How does a binder grip a greasy patch ringed with charges? This site on a DUF7669 domain-containing protein from Deinococcus offers a helix with exposed hydrophobic side chains, bordered by arginines and glutamates. A nanobody has to cover the first without stranding the second away from water.

The target sequence: MTCREAILDAIRDLLRGREDQTFTPVEVALFMLAREAPYKELTIRGTISHLMCTDEPDPTGRRSQELERVGRGRYRLR

The starting nanobody: QLQLVESGGGLVQPGGSLRLSCEASGSISSIQVMAWYRQAPGKQRELVAWITMTGAPGYADSVKGRFTISRDNAKNTVYLQMNSLRPEDTAIYYCAAYTIEDGSILRHWGKGTPVTVSS

Every structure and change in binding here comes from computation, with nothing measured. Residues are numbered sequentially along each chain, not by an antibody scheme. Mutations are always in the nanobody, and each candidate is compared with the template, the best design so far.

## Candidate 1: positions 52, 99 and 103

The mutations are T to I at position 52, T to N at 99 and G to P at 103. T52 rests on target F31, T99 grazes target L30, and G103 grazes target V26 and R45. Is binding predicted to be more or less avid?

Less avid. No reliable pose emerges, so contacts cannot tell us which mutation is responsible.

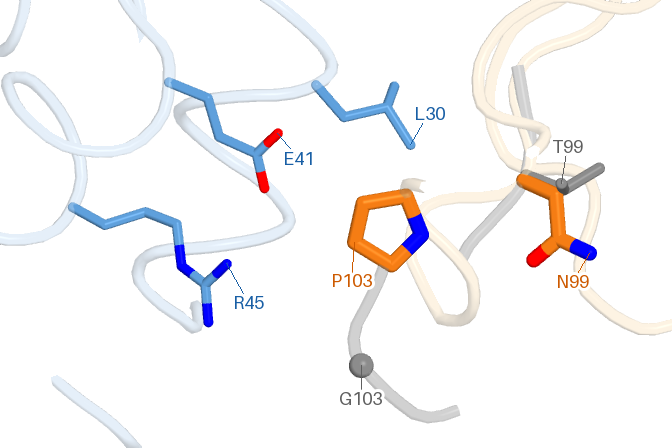
G to P at 103 and T to N at 99, overlaid on the template's pose, with old side chains gray, new ones orange, and target L30, E41 and R45 blue. In every panel, a dashed line is a polar contact in that particular model; some don't hold up in repeat predictions, and the text doesn't count them.

## Candidate 2: position 54

In CDR2, T54 lies against target R18. Would T to Y at position 54 be expected to beat the template?

Most likely, and by a wide margin. Y54 also lies against R18, while the nanobody's Y37 gains contact with target E36. A ring plausibly offers arginine a broader surface than threonine can. This becomes the template.

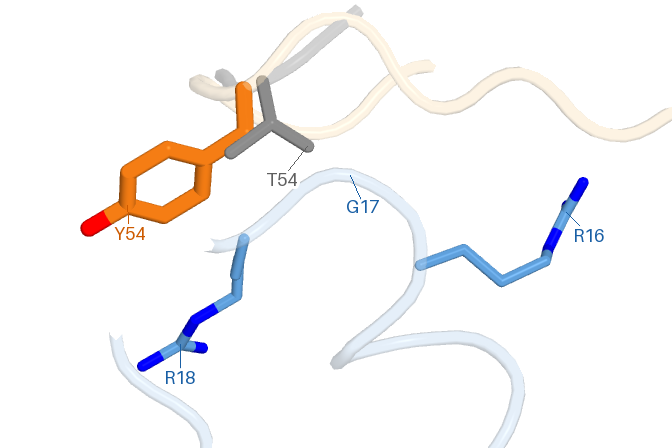
T to Y at 54, beside target R16, G17 and R18.

## Candidate 3: positions 98, 105 and 106

CDR3 takes Y to L at position 98, I to P at 105 and L to A at 106. Y98 covers target L30 and A34, I105 meets target V26, A29, L30 and E41, and L106 has no steady partner. Is the modelled binding tighter or looser?

Tighter. L98 adds target L33, P105 gives up V26, and A106 brushes L30 and L33. The nanobody's R45 forms a salt bridge with target E36, and Y54 reaches target G17 and hydrogen-bonds to the L14 backbone, though W50 loses its packing. Better coverage of L33 may contribute. All three mutations carry forward.

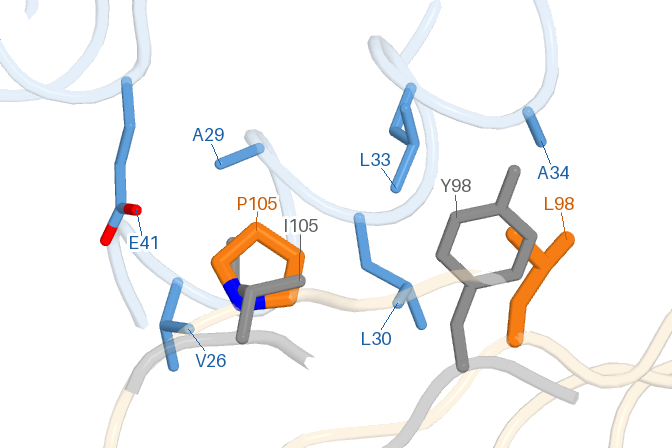
I to P at 105 and Y to L at 98, with target V26, A29, L30, L33, A34 and E41.

## Candidate 4: positions 57, 98 and 104

Next come P to L at position 57, L to Y at 98 and S to A at 104. L98 sits on target L30, L33 and A34, while P57 skims target R16 and S104 skims V26 and E41. Does predicted binding stay intact?

No, it suffers badly. Y98 touches the same three residues, but L57 has no steady contact, and the nanobody loses its R45 salt bridge and Y54's links to target L14 and G17. Reaching L33 is apparently not enough.

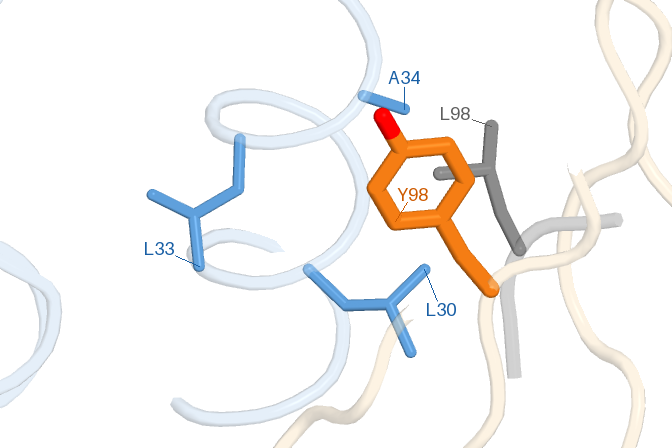
L to Y at 98, against target L30, L33 and A34.

## Candidate 5: positions 28, 53 and 56

This one combines I to T at position 28, M to R at 53 and A to Y at 56. I28 and M53 lack steady contacts, and A56 lightly touches target R16 and G17. Is an improvement predicted?

No, a large step backward, with no dependable pose. An added arginine might be repelled by this arginine-bearing target loop, but its effect is not isolated.

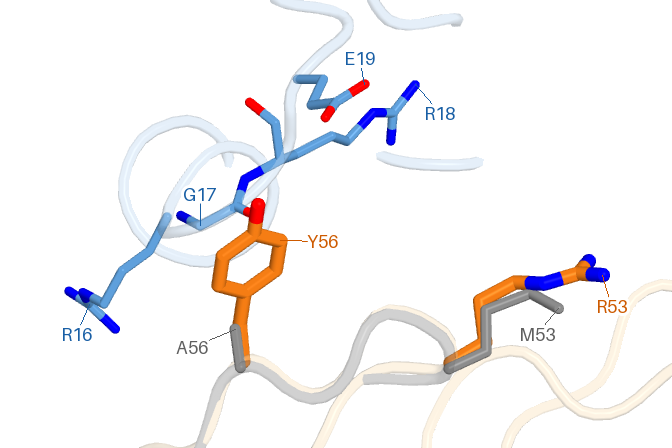
A to Y at 56 and M to R at 53, overlaid on the template's pose near target R16, G17, R18 and E19.

## Candidate 6: position 98

L to F at position 98 replaces the leucine covering target L30, L33 and A34. Should we expect more or less avid binding?

Far less avid. F98 misses L33, and the nanobody loses its R45 salt bridge along with hydrogen bonds from Y54 and G103. The rigid ring may shift how the whole binder sits.

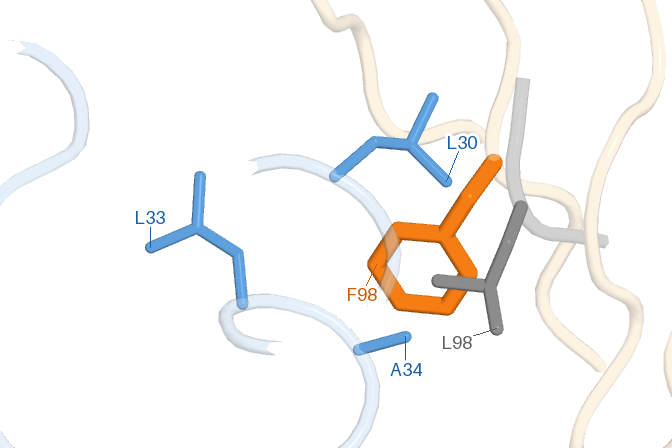
L to F at 98, with target L30, L33 and A34.

## Candidate 7: positions 53, 98 and 103

L to F at position 98 now comes with M to S at 53 and G to D at 103. L98 covers the target helix, M53 has no steady partner, and G103 makes a backbone hydrogen bond with target R45. If built, would this beat the template?

Probably not; they are predicted to be about even. D103 keeps that bond and adds a salt bridge to target R45, F98 reaches target L33, and S104 hydrogen-bonds to target E41. The companions seem to offset phenylalanine's cost, perhaps through the new charge pair. The template stays.

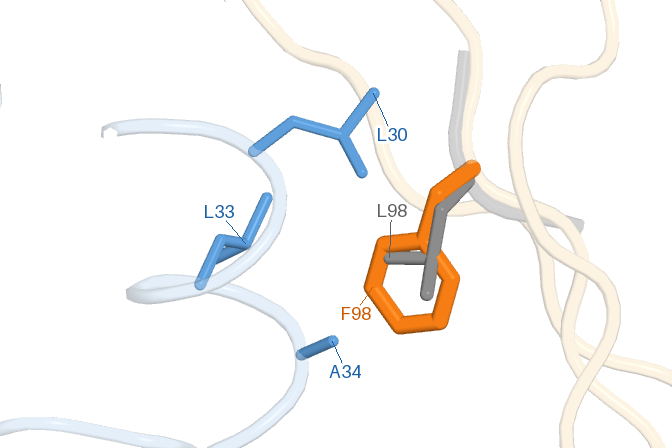
L to F at 98 in this combination, with target L30, L33 and A34.

## Candidate 8: positions 54, 98 and 107

Take Y to D at position 54, L to F at 98 and R to K at 107. Y54 holds target L14, G17 and R18, and L98 covers the helix. R107 lies on target L33, bonds to its backbone and pairs with target E36. Is predicted binding tighter or looser?

Much looser, with no trustworthy pose. Aspartate might look suited to target R18, but any attraction evidently fails to make up for disturbing three well-connected residues.

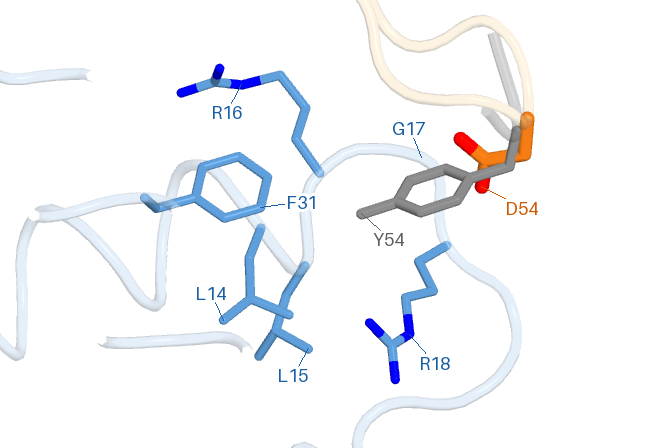
Y to D at 54, overlaid on the template's pose near target L14 through R18 and F31.

## Candidate 9: positions 53, 56 and 98

Here M to S at position 53 joins A to Y at 56 and L to F at 98. M53 has no steady contact, A56 grazes target R16 and G17, and L98 covers target L30, L33 and A34. Does modelled binding survive unharmed?

No, it weakens. Y56 hydrogen-bonds to target D13 and leans on D13 and R16, but F98 misses L33, and the nanobody's R45 salt bridge and Y54 hydrogen bond disappear. These losses echo those from F98 alone.

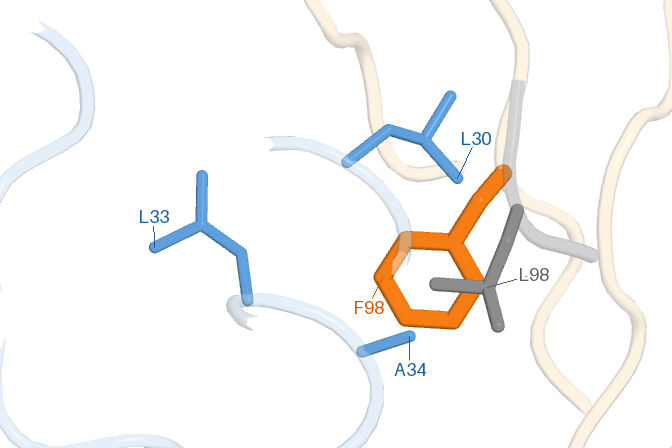
L to F at 98, facing target L30, L33 and A34.

## Candidate 10: position 99

T to V at position 99 swaps a hydroxyl for a methyl on a residue that just reaches target L30. Is this a predicted improvement?

No, it is roughly equal. V99 still only grazes L30, so it probably buries little extra surface. S104 gains a hydrogen bond to target E41, but the template stays.

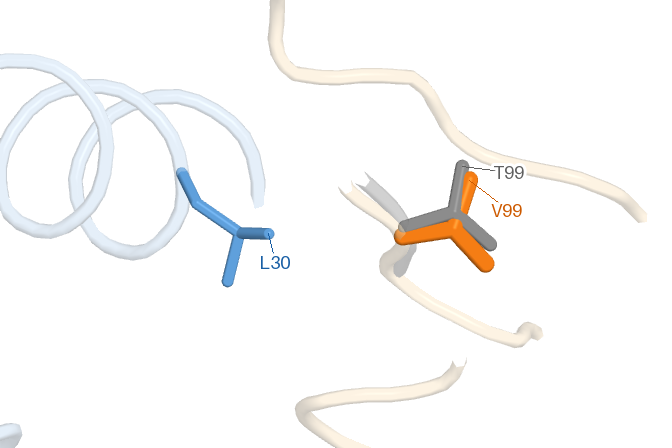
T to V at 99, beside target L30.

## Candidate 11: positions 54, 57 and 107

The mutations are Y to N at position 54, P to S at 57 and R to T at 107. Y54 holds target L14, G17 and R18, P57 skims target R16, and R107 grips target L33 and E36. More or less avid, by prediction?

Much less. The nanobody adopts a different pose, with N54 brushing target E36, T107 brushing target E27 and L30, and S57 lacking a steady partner. Removing anchors at two edges of the site may let it slip.

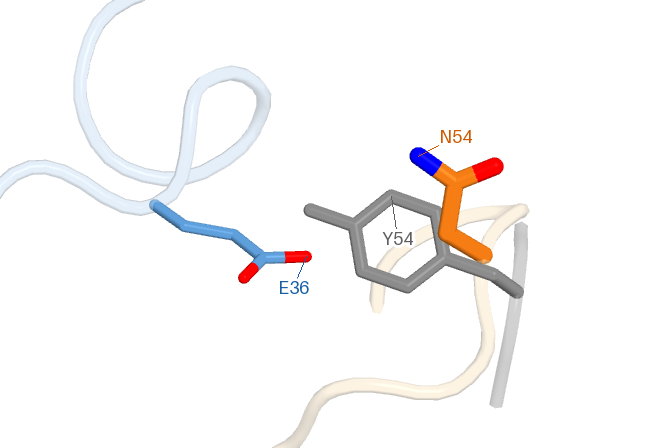
Y to N at 54 near target E36, with the template overlaid on the new pose.

## Candidate 12: position 98

L to I at position 98 moves a branch in the side chain touching target L30, L33 and A34. Would this be expected to outdo the template?

Probably not; it would fall far short, and no pose is convincing. Since the two residues are isomers, shape seems to matter beyond greasiness.

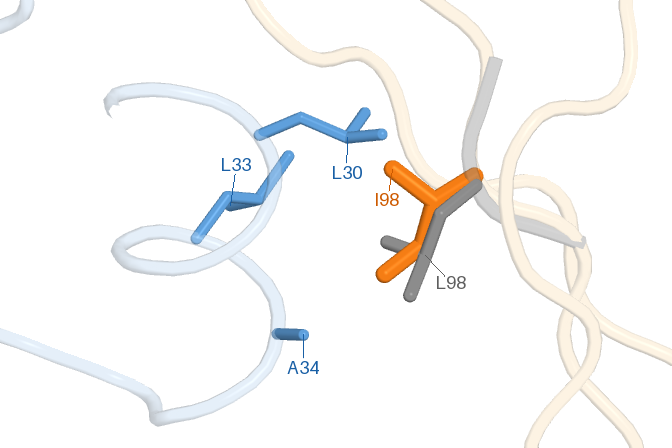
L to I at 98, overlaid on the template's pose with target L30, L33 and A34.

## Candidate 13: position 100

I to H at position 100 changes a residue resting on target V26. Is computed binding tighter or looser?

Far looser, without a reliable pose. A polar ring is probably a poor substitute for hydrocarbon against valine.

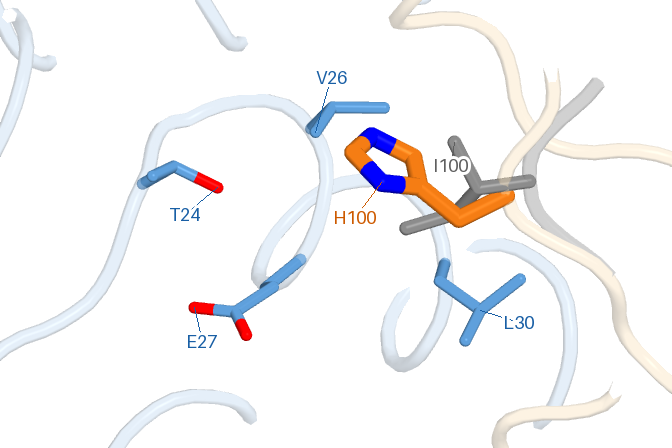
I to H at 100, overlaid on the template's pose with target T24, V26, E27 and L30.

## Candidate 14: position 54

Y to F at position 54 removes the hydroxyl from a residue that lies on target G17 and R18 and bonds to the L14 backbone. Is predicted binding preserved?

No, it drops sharply. F54 only grazes R18, L98 leaves target L33, and the nanobody's R45 salt bridge breaks. The hydroxyl likely helps seat the ring against the loop.

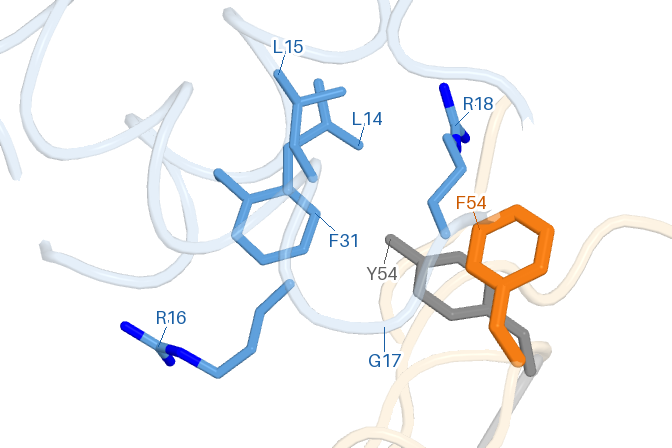
Y to F at 54, with target L14 through R18 and F31.

## Candidate 15: positions 54, 57 and 99

Now consider Y to S at position 54, P to T at 57 and T to V at 99. Y54 holds target L14, G17 and R18, while P57 and T99 skim target R16 and L30, respectively. Does the prediction improve?

No, it steps backward. S54 merely brushes the loop, probably being too short to replace tyrosine, and V99 still skims L30. T57 makes a backbone hydrogen bond with R16, and W50 settles on target R16 and F31, which may cushion the loss.

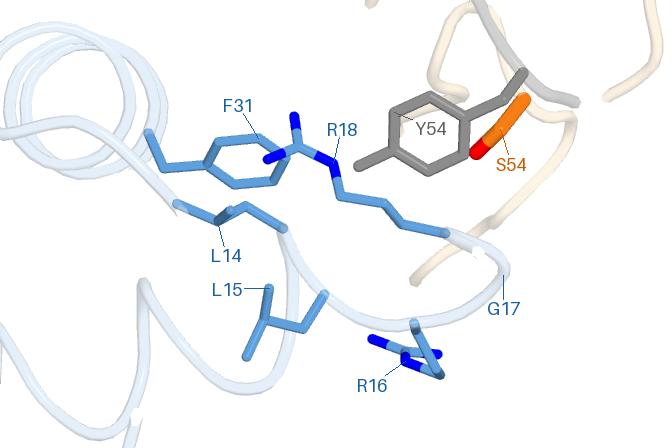
Y to S at 54, with target L14 through R18 and F31.

## Candidate 16: positions 98, 105 and 106

This candidate has L to W at position 98, P to I at 105 and A to Y at 106. L98 covers target L30, L33 and A34, P105 meets target A29, L30 and E41, and A106 grazes L30 and L33. Is predicted binding more or less avid?

More avid. W98 keeps all three partners, I105 adds target V26, and Y106 makes no steady contact. The nanobody's V33, L47 and W50 gain target A34, E36 and R35, respectively, although its R45 salt bridge, Y37 hydrogen bond and V33 contact with target F31 go. Broader packing may outweigh those losses. The three mutations enter the template together.

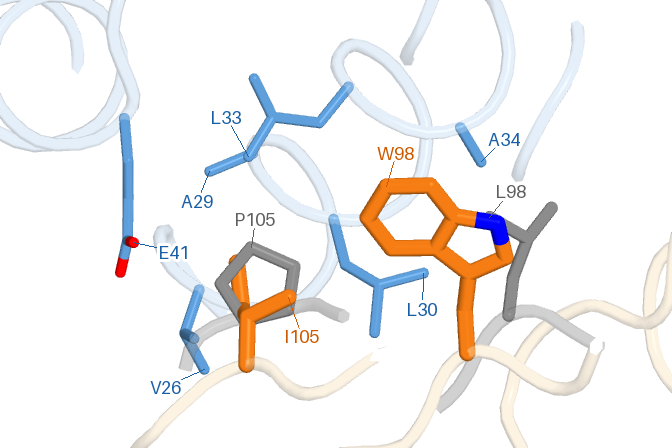
P to I at 105 and L to W at 98, with target V26, A29, L30, L33, A34 and E41.

## Candidate 17: positions 54, 98 and 105

Y to D at position 54 accompanies W to H at 98 and I to V at 105. Y54 lies on target G17 and R18, while W98 and I105 span the target helix from V26 to A34. Would this be expected to beat the template?

Probably not; it would trail badly, with no credible pose. All three side chains shrink and two become more polar, which plausibly erodes packing.

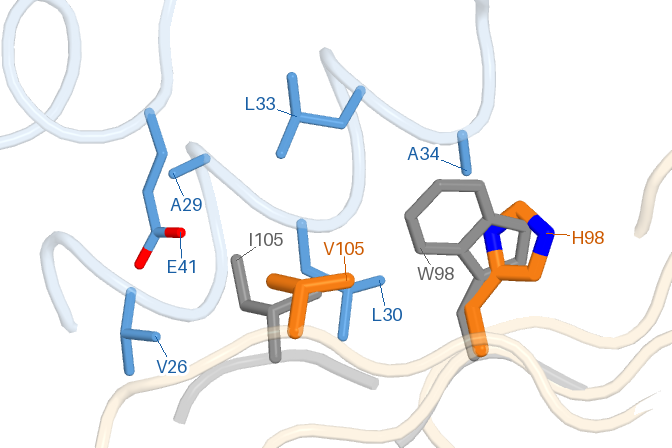
I to V at 105 and W to H at 98, overlaid on the template's pose with target V26, A29, L30, L33, A34 and E41.

## Candidate 18: position 98

W to M at position 98 puts a flexible chain where the indole meets target L30, L33 and A34. Is modelled binding tighter or looser?

Looser. M98 misses L33, and V33 trades target A34 for F31, though Y37 regains contacts with target A34 and E36. Methionine seems to fit this patch less fully.

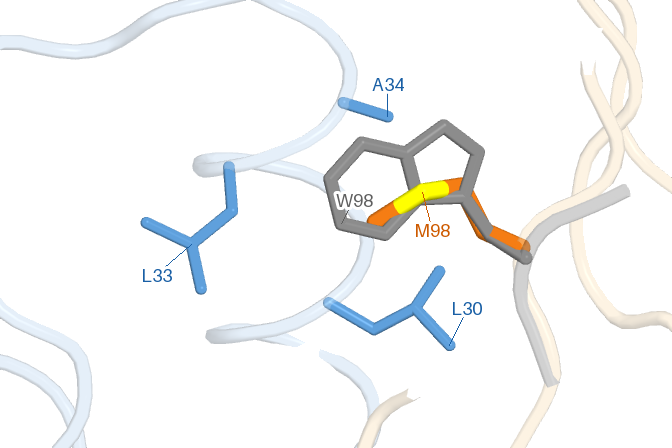
W to M at 98, against target L30, L33 and A34.

## What the target wants

The best design is candidate 16, predicted to bind far better than the start. Its net mutations are T to Y at position 54, Y to W at 98 and L to Y at 106.

Its sequence: QLQLVESGGGLVQPGGSLRLSCEASGSISSIQVMAWYRQAPGKQRELVAWITMYGAPGYADSVKGRFTISRDNAKNTVYLQMNSLRPEDTAIYYCAAWTIEDGSIYRHWGKGTPVTVSS

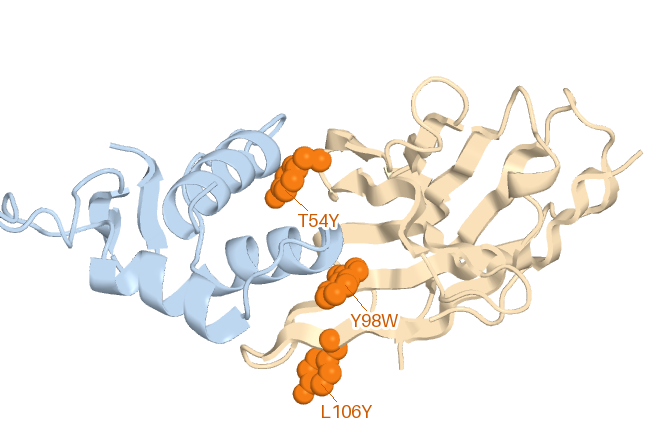
The final complex, with the target pale blue, the nanobody pale orange, and side chains that differ from the start as orange spheres.

The predictions favor hydrophobic cover for the helix around target L30, supplied in this confidently modelled interface by the nanobody's V33, W98, I100 and I105, with help from Q32. Its L47, W50 and T52 extend the contact to target F31, R35 and E36.

Position 98 is particular about shape. Tryptophan and leucine feature in the leading designs, both reaching target L33, although that contact guarantees nothing. As single mutations, phenylalanine and isoleucine fall far below leucine, and methionine falls below tryptophan.

At position 54, the predictions favor tyrosine against target G17 and R18, and even phenylalanine is no substitute. They argue against histidine at 100 and, less certainly because other mutations came along, against small polar residues at 54 or replacing R107. Above all, they favor well-fitted nonpolar side chains on the helix and a tyrosine on the loop beside it.